The target is a carboxymuconolactone decarboxylase family protein from Euryarchaeota.

Target sequence: MAKVKEEYPDLYKAIVGLNEAAYTGKVIDYRTQKLIALGINAAASDDRATKKQMMSAMKEFGITKDEIVDVLRVVLLTSGMPPFTKSMKILYELVGK

Starting minibinder sequence: SKKRAIKDAARDALEAAEKTDDIEELFAIVFNARDRLRREAGMSDNEFWRLMSRAAQEVPDDDDNLQNQIIGIFRRIIAEA

Predicted structure:
């Protein structure tokens, strides 16, 4: 995204604006919207996006390991073992076991 | 002023975050900054998380270290407040 900001500033501005329009925080609070985004990326088995969402959840929202595991419980039930296992591995890599 | 309160809270959080790599202590530092800004600046929880998230967009995301990321966030808040 830093290269997009530098080379395509109008596109970058539009992307930031879409992000703010999606993450309103008015009906469902902003912190909860972040947990929803984590579940979507984990269920899609997108390891890079899931890792970024976990780090964002922790560093920006103070979302704990146990809260992330609660999201991943639902991923397990609805999307199966493979996305759950991949996401748990990522989580343990970030929080050190 | 609100700007001063934000800068002071972020500075104190940065100093505390520099002294620990313990994840639970880092979370406590973030929540303490939130509580302080609610108390001292009337900042809602949503406003605080947006402040953190906007600052995080300016921190390089290629470092997986939570301490470094949190330090980077508070540095950006100080610079922009």
């Amino acid at each position: 995204m830093a290269k997009v900001k530098e080379e395509y500033p109008d596109l970058y501005k539009a992307i930031v604006g879409l992000n703010e329009a999606a993450y309103t925080g008015k009906v469902i609070d902003y912190r909860t919207q972040k947990l929803i985004a984590l579940g979507i990326n984990a269920a899609a088995s997108d390891d890079r996006a899931t890792k970024k969402q976990m780090m964002s959840a922790m560093k920006e929202f103070g979302i704990t390991k146990d809260e992330i595991v609660d999201v991943l419980r639902v991923v397990l039930l609805t999307s199966g073992m493979p996305p759950f296992t991949k996401s748990m591995k990522i989580l343990y890599e970030l929080v050190g076991k | 002023s609100k700007k001063r309160a934000i800068k002071d809270a972020a500075r104190d959080a940065l100093e505390a975050a520099e002294k620990t790599d313990d994840i639970e202590e880092l979370f406590a530092i973030v929540f303490n900054a939130r509580d302080r800004l609610r108390r001292e600046a009337g900042m809602s929880d949503n406003e605080f998380w947006r402040l953190m998230s906007r600052a995080a967009q300016e921190v390089p995301d290629d470092d997986d270290n939570l301490q470094n990321q949190i330090i980077g966030i508070f540095r950006r808040i100080i610079a922009e407040a």

All structures and binding outcomes here are computed predictions, not laboratory measurements.

## Round 1: Positions 31 and 54

In the F31N/R54Q variant, predicted binding is stronger than in the starting design, which has no reliable placement on the target. Binder Asn31, on helix 2, hydrogen-bonds to the backbone of target Gly62, which a phenylalanine side chain cannot do. Binder Gln54, on helix 3, makes no lasting contact. The hydrogen bond may explain the gain, though neither replacement is tested alone. This variant becomes the current lead.

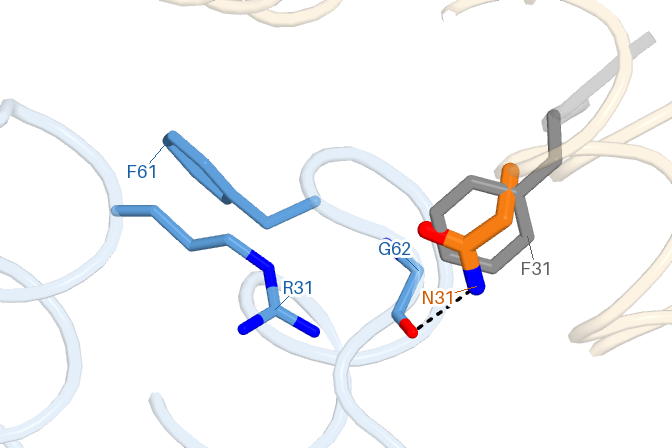
F31N, with the old side chain gray, the new one orange, and target Arg31, Phe61 and Gly62 blue. In every panel, a dashed line is a polar contact in that particular model; only those that persist from model to model count as bonds in the text.

## Round 2: Positions 61 and 66

Modeling suggests that, with D61F and L66M, the binder loses much of its affinity. In the current lead, loop residue Asp61 forms a salt bridge with target Lys52, and Leu66, on helix 4, rests against target Met58 and Lys59. The variant cannot be placed reliably. Phenylalanine cannot keep the charge pair, but the more flexible methionine may also contribute.

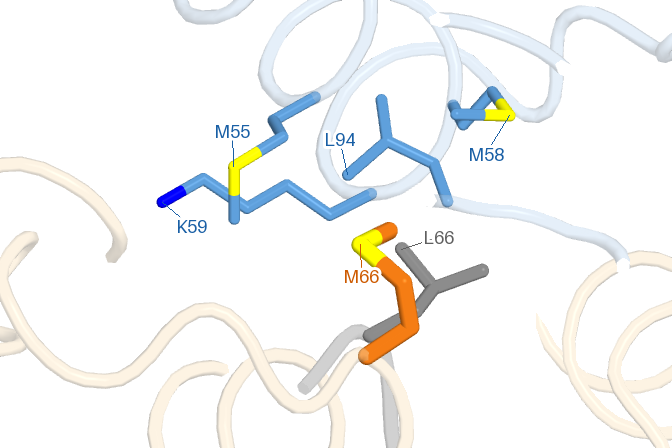
L66M beside target Met55, Met58, Lys59 and Leu94.

## Round 3: Position 73

Calculations indicate that I73T strongly disfavors complex formation. Binder Ile73, on helix 4, lies against target Lys59, and with threonine no dependable binding mode emerges. Lysine has a long hydrocarbon stem beneath its charge, which the smaller, polar threonine probably covers less well.

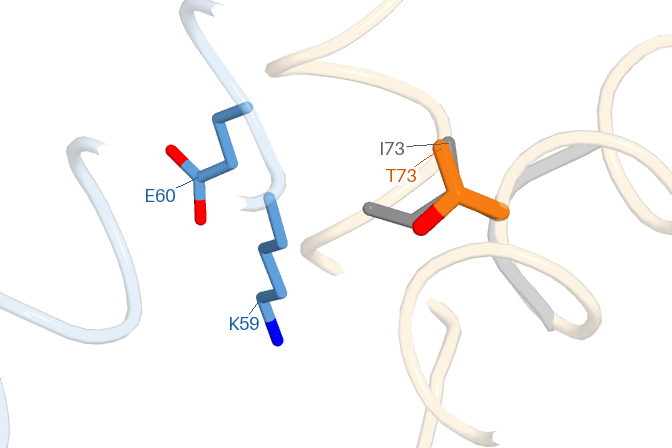
I73T near target Lys59 and Glu60.

## Round 4: Position 56

In the A56H variant, predicted binding is far weaker than in the current lead. Binder Ala56, on helix 3, sits against target Glu60, whereas the variant's placement is uncertain. A space that suits a methyl group may be too tight for a ring.

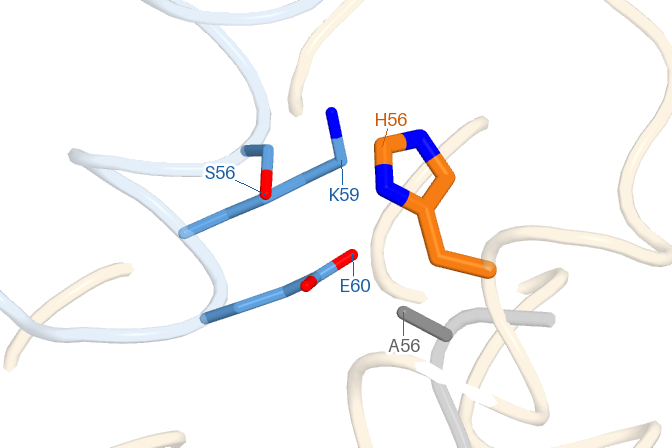
A56H beside target Ser56, Lys59 and Glu60.

## Round 5: Positions 50 and 52

Modeling suggests that, with R50H and M52K on helix 3, the binder loses affinity. Binder Arg50 hydrogen-bonds to the backbone of target Tyr23 and Thr24 and leans on target Tyr30; histidine contacts and hydrogen-bonds to Tyr30 alone. Binder Lys52 turns methionine's packing against target Glu60 into a salt bridge.

The binder also shifts. Its Glu24 pairs with target Lys59, its Phe27 leaves target Met58 and Thr64 for Lys59 and Glu60, and its Ile23 leaves target Val95. The new salt bridges apparently do not repay these losses.

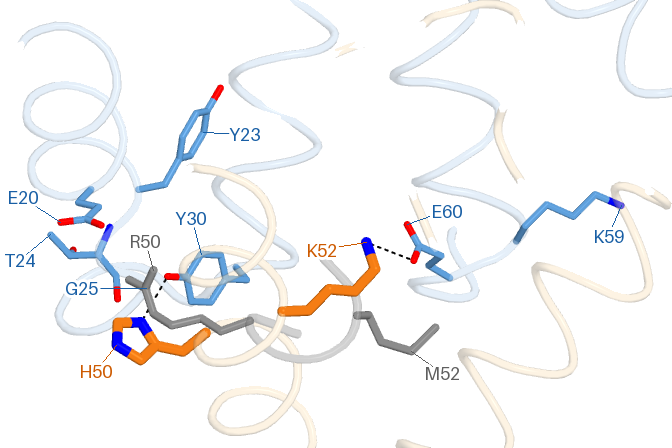
R50H and M52K with target Tyr23, Thr24, Tyr30 and Glu60.

## Round 6: Positions 31 and 73

Calculations indicate that N31L with I73F strongly disfavors complex formation. No convincing arrangement remains. Leucine cannot reproduce binder Asn31's hydrogen bond to target Gly62, and phenylalanine may be too bulky where isoleucine meets target Lys59. Either could be responsible.

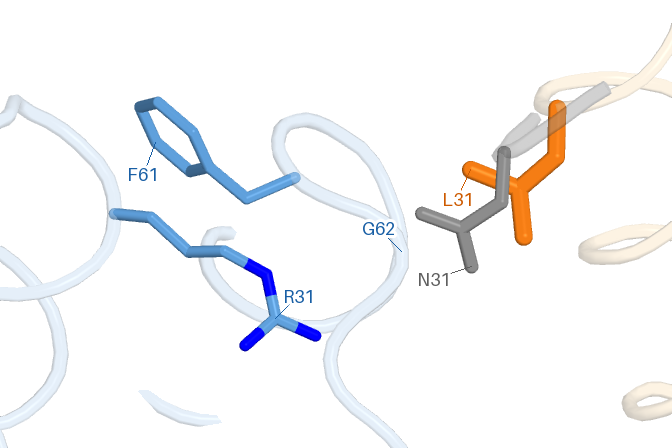
N31L near target Arg31, Phe61 and Gly62.

## Round 7: Positions 46 and 70

In the N46Y/I70L variant, computed binding is far weaker than in the current lead. Binder Asn46, on helix 3, hydrogen-bonds to the backbone of target Gly25 and Tyr30, while binder Ile70, on helix 4, touches target Lys59. The variant has no clear docking position. Tyrosine probably fits poorly against that target loop, although leucine's different branching could also matter.

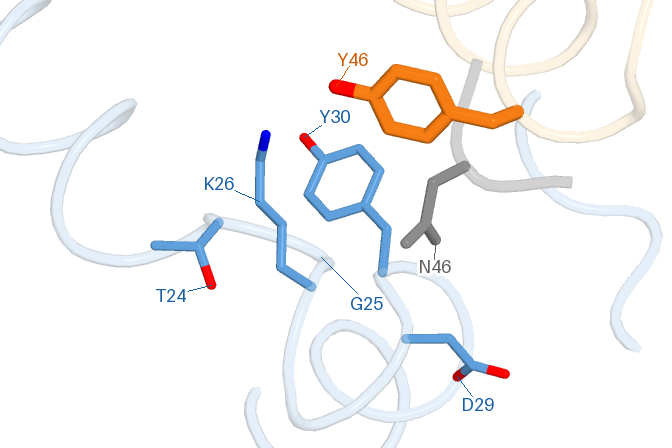
N46Y beside target Gly25, Asp29 and Tyr30.

## Round 8: Positions 46 and 50

Modeling suggests that, with N46E and R50P, the binder loses affinity sharply. Both replacements remove side chains that hold the target's backbone between Tyr23 and Tyr30, and the complex becomes ill-defined. Proline, which lacks a backbone amide hydrogen, may also distort helix 3.

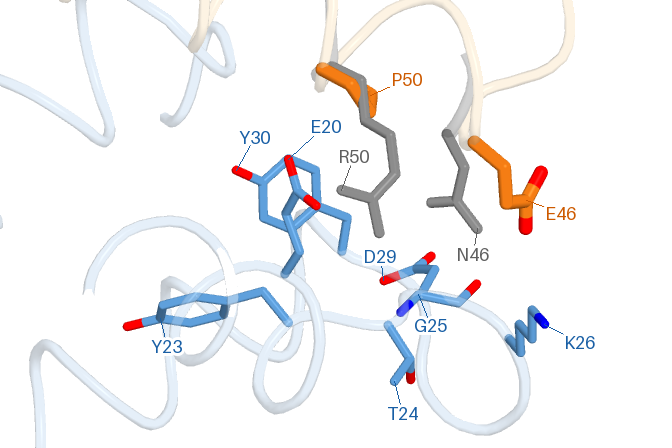
N46E and R50P laid onto the current lead's pose, near target Tyr23, Thr24, Gly25 and Tyr30.

## Round 9: Position 49

Calculations indicate that W49Y strongly favors complex formation. Binder Trp49, on helix 3, contacts target Tyr30, Arg31, Glu60 and Phe61. Tyrosine keeps all but Glu60, and binder Asp64 now settles against target Lys51. The smaller ring may let the surfaces fit better, though the contacts do not fully explain so large a gain. This variant becomes the current lead.

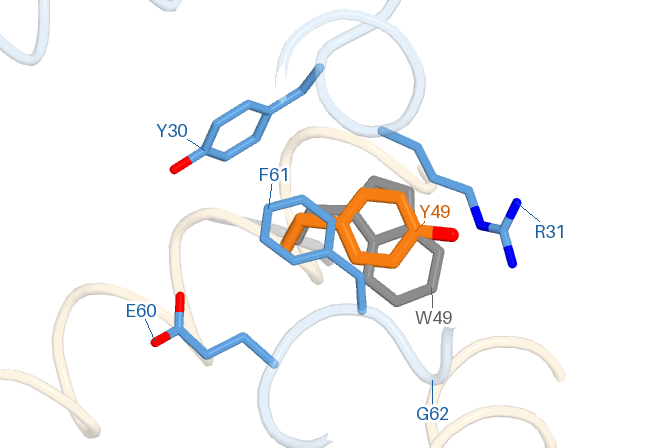
W49Y among target Tyr30, Arg31, Glu60 and Phe61.

## Round 10: Positions 50 and 61

In the R50E/D61N variant, predicted binding is much weaker than in the current lead. Its position on the target is unresolved. Glutamate cannot donate binder Arg50's hydrogen bonds to target Tyr23 and Thr24, and asparagine lacks the charge that pairs binder Asp61 with target Lys52. Both losses plausibly contribute.

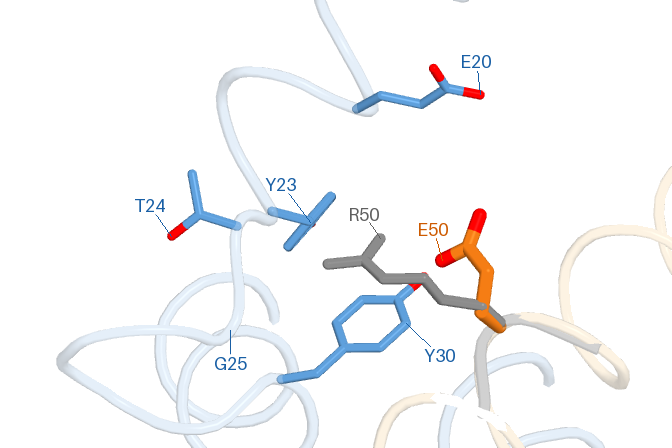
R50E laid onto the current lead's pose, near target Glu20, Tyr23, Thr24 and Tyr30.

## Round 11: Positions 46 and 52

Modeling suggests that N46Q and M52V together cost the binder much of its affinity. Binder Gln46 keeps the backbone hydrogen bond to target Gly25 but now only rests against Tyr30. Binder Val52, like methionine, touches target Glu60. Glutamine's extra length may spoil the bonding geometry, and valine is less suited to a helix.

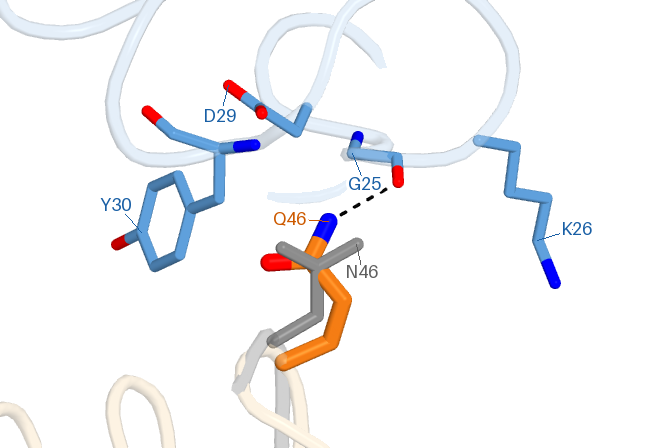
N46Q beside target Gly25 and Tyr30.

## Round 12: Positions 27 and 49

Calculations indicate that F27Y with Y49T strongly disfavors complex formation. Binder Phe27, on helix 2, touches target Met58, Thr64 and Lys65; tyrosine keeps only Thr64. Binder Thr49 retains target Tyr30 and Phe61 but loses Arg31. Reduced packing seems to outweigh any relief from binder Arg34 no longer lying near the like-charged target Arg31.

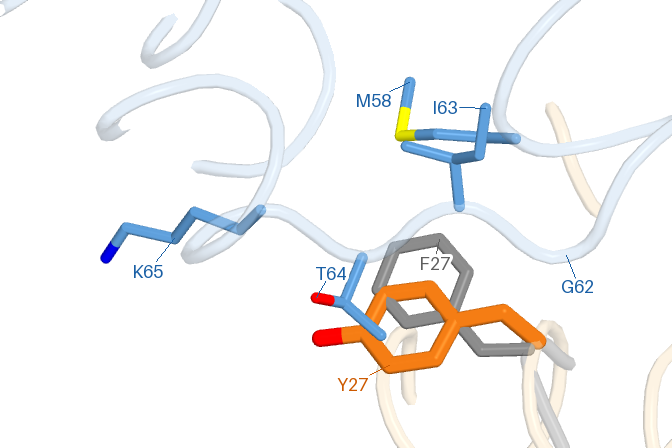
F27Y near target Met58, Thr64 and Lys65.

## Round 13: Position 50

In the R50K variant, predicted binding is about as strong as in the current lead. Lysine keeps the backbone hydrogen bond to target Tyr23 and the contact with Tyr30, but loses the bond to Thr24. A long, positively charged donor therefore seems sufficient. The current lead keeps Arg50.

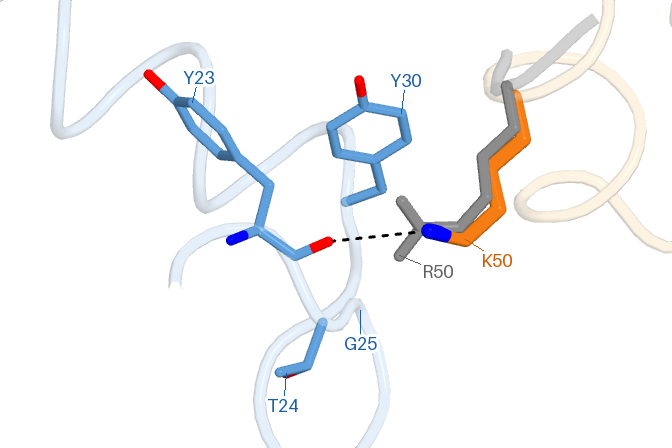
R50K beside target Tyr23, Thr24 and Tyr30.

## Round 14: Positions 27 and 54

Modeling suggests that, with F27V and Q54R, the binder gains affinity. Binder Val27 keeps target Met58 and Thr64 and exchanges Lys65 for Gly62. Binder Arg54, the starting residue, forms a salt bridge with target Glu20 where glutamine has no stable partner, and binder Glu58 pairs with target Lys5. Charge pairing and repacking may both help. Both replacements enter the current lead.

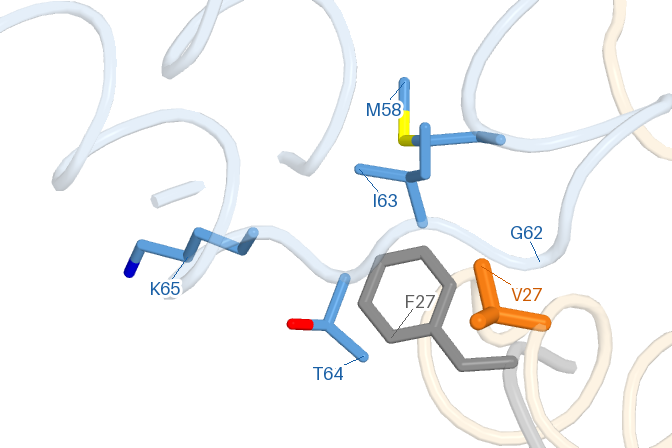
F27V among target Met58, Gly62, Thr64 and Lys65.

## Round 15: Positions 23 and 56

Calculations indicate that I23W with A56Y strongly disfavors complex formation. On helix 2, binder Trp23 adds target Met58, Thr64 and Lys65 to isoleucine's contact with Val95. Binder Tyr56 meets target Lys59 instead of Glu60. Given the A56H result, crowding at binder position 56 is a plausible cause, though tryptophan may contribute.

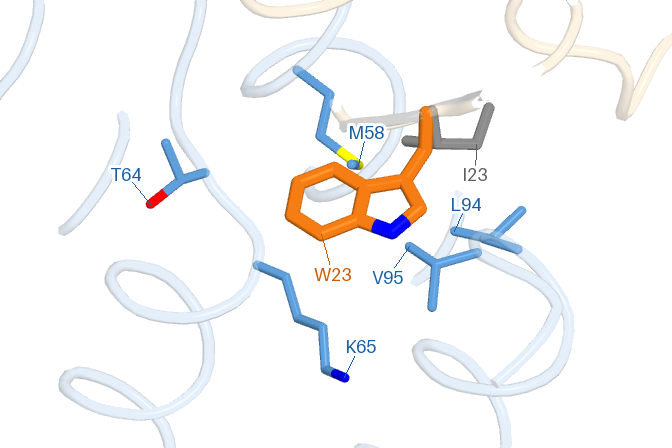
I23W near target Met58, Thr64, Lys65 and Val95.

## Round 16: Positions 46 and 64

In the N46D/D64Y variant, expected binding is far weaker than in the current lead. No trustworthy placement emerges. Aspartate resembles binder Asn46 in shape but lacks its hydrogen-bond donor, probably loosening the hold on target Gly25 and Tyr30. Tyrosine removes the salt bridge between binder loop residue Asp64 and target Lys51.

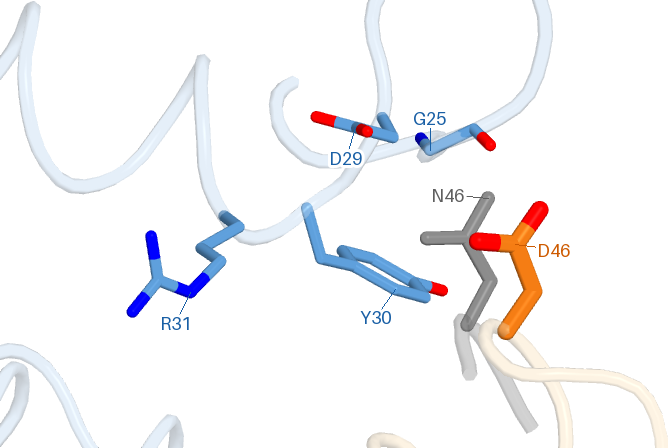
N46D beside target Gly25, Asp29 and Tyr30.

## Round 17: Positions 46 and 48

Modeling suggests that, with N46K and F48Y, the binder loses affinity. Binder Lys46 lies against target Tyr30 without asparagine's backbone bonds, while either ring at binder position 48 only grazes target Glu60. Binder Tyr49 also loses target Arg31, and binder Arg50 loses its bonds to target Tyr23 and Thr24. The disturbance seems to spread along helix 3.

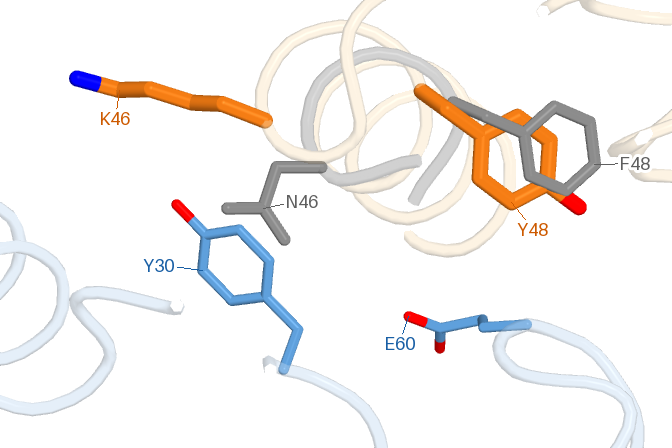
N46K and F48Y near target Tyr30 and Glu60, with the old binder laid onto the new pose.

## Round 18: Position 69

Calculations indicate that Q69W strongly disfavors complex formation. Binder Gln69, on helix 4, both touches and hydrogen-bonds to target Lys59. Tryptophan contacts target Met55 and Lys59 but loses that bond, suggesting that extra hydrophobic surface is a poor substitute here.

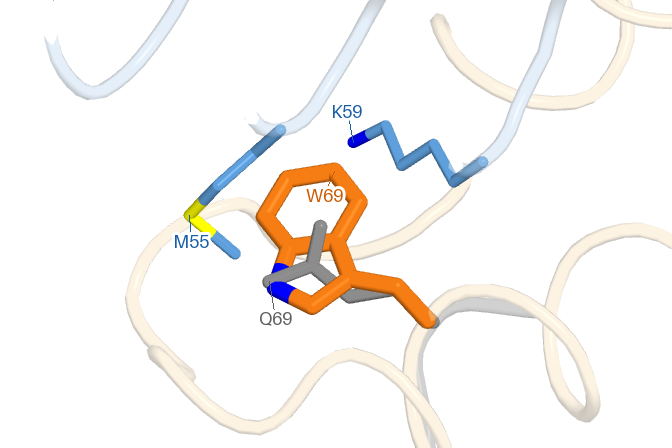
Q69W beside target Met55 and Lys59.

## Round 19: Positions 31 and 50

In the N31T/R50E variant, predicted binding is far weaker than in the current lead. The binder has no well-defined position. Threonine may be too short to reproduce binder Asn31's bond to target Gly62, and glutamate again removes the donor for target Tyr23 and Thr24.

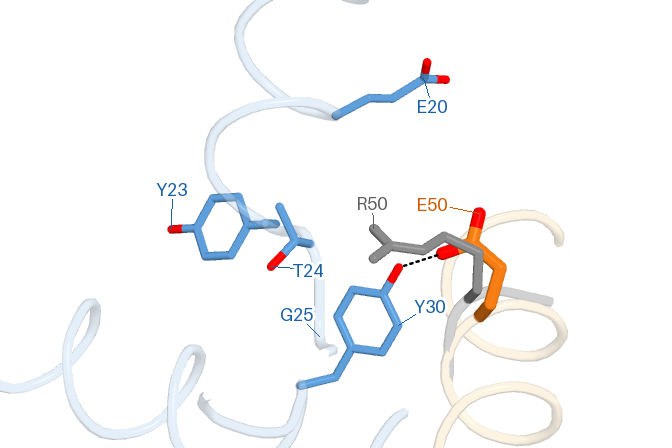
R50E near target Glu20, Tyr23, Thr24 and Tyr30.

## The final design

The best design in the series is the round 14 variant, which differs from the start by F27V, F31N and W49Y. Its predicted binding is far stronger than the starting design's, and its interface is modeled with confidence.

Final sequence: SKKRAIKDAARDALEAAEKTDDIEELVAIVNNARDRLRREAGMSDNEFYRLMSRAAQEVPDDDDNLQNQIIGIFRRIIAEA

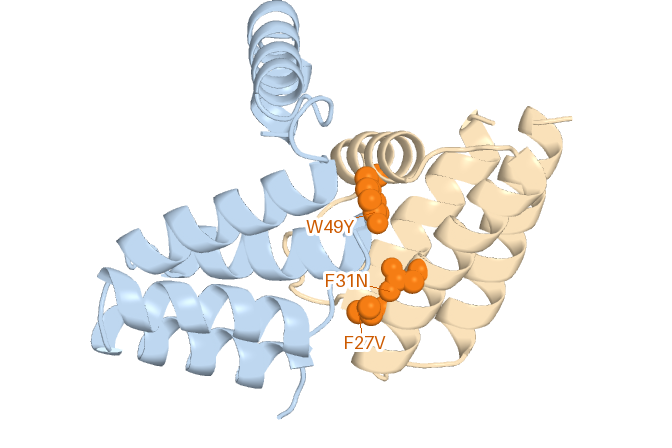
The final complex, with the target pale blue, the binder pale orange and side chains that differ from the start as orange spheres.

The predictions favor a binder that hydrogen-bonds to the backbone of the target's loops. That means asparagine at binder position 31 for target Gly62, asparagine at 46 for target Gly25 and Tyr30, and arginine or lysine at 50 for target Tyr23.

For packing, they favor tyrosine over tryptophan at binder position 49, against target Tyr30, Arg31 and Phe61; this is the only gain traced to a single replacement. Binder Ile23 and Val27 add aliphatic contacts, and binder Ala56 is best kept small. Binder Leu66, Ile70 and Ile73 surround target Lys59, while binder Gln69 supplies its polar partner. Binder Arg54, Glu58, Asp61 and Asp64 complement the charges of target Glu20, Lys5, Lys52 and Lys51, respectively.

The predictions disfavor rings at binder position 56, tryptophan at 69 and threonine at 73. On the less direct evidence of paired replacements, they also argue against changing binder Asn31 or Asn46, placing glutamate or proline at 50, or removing the negative charges at 61 and 64.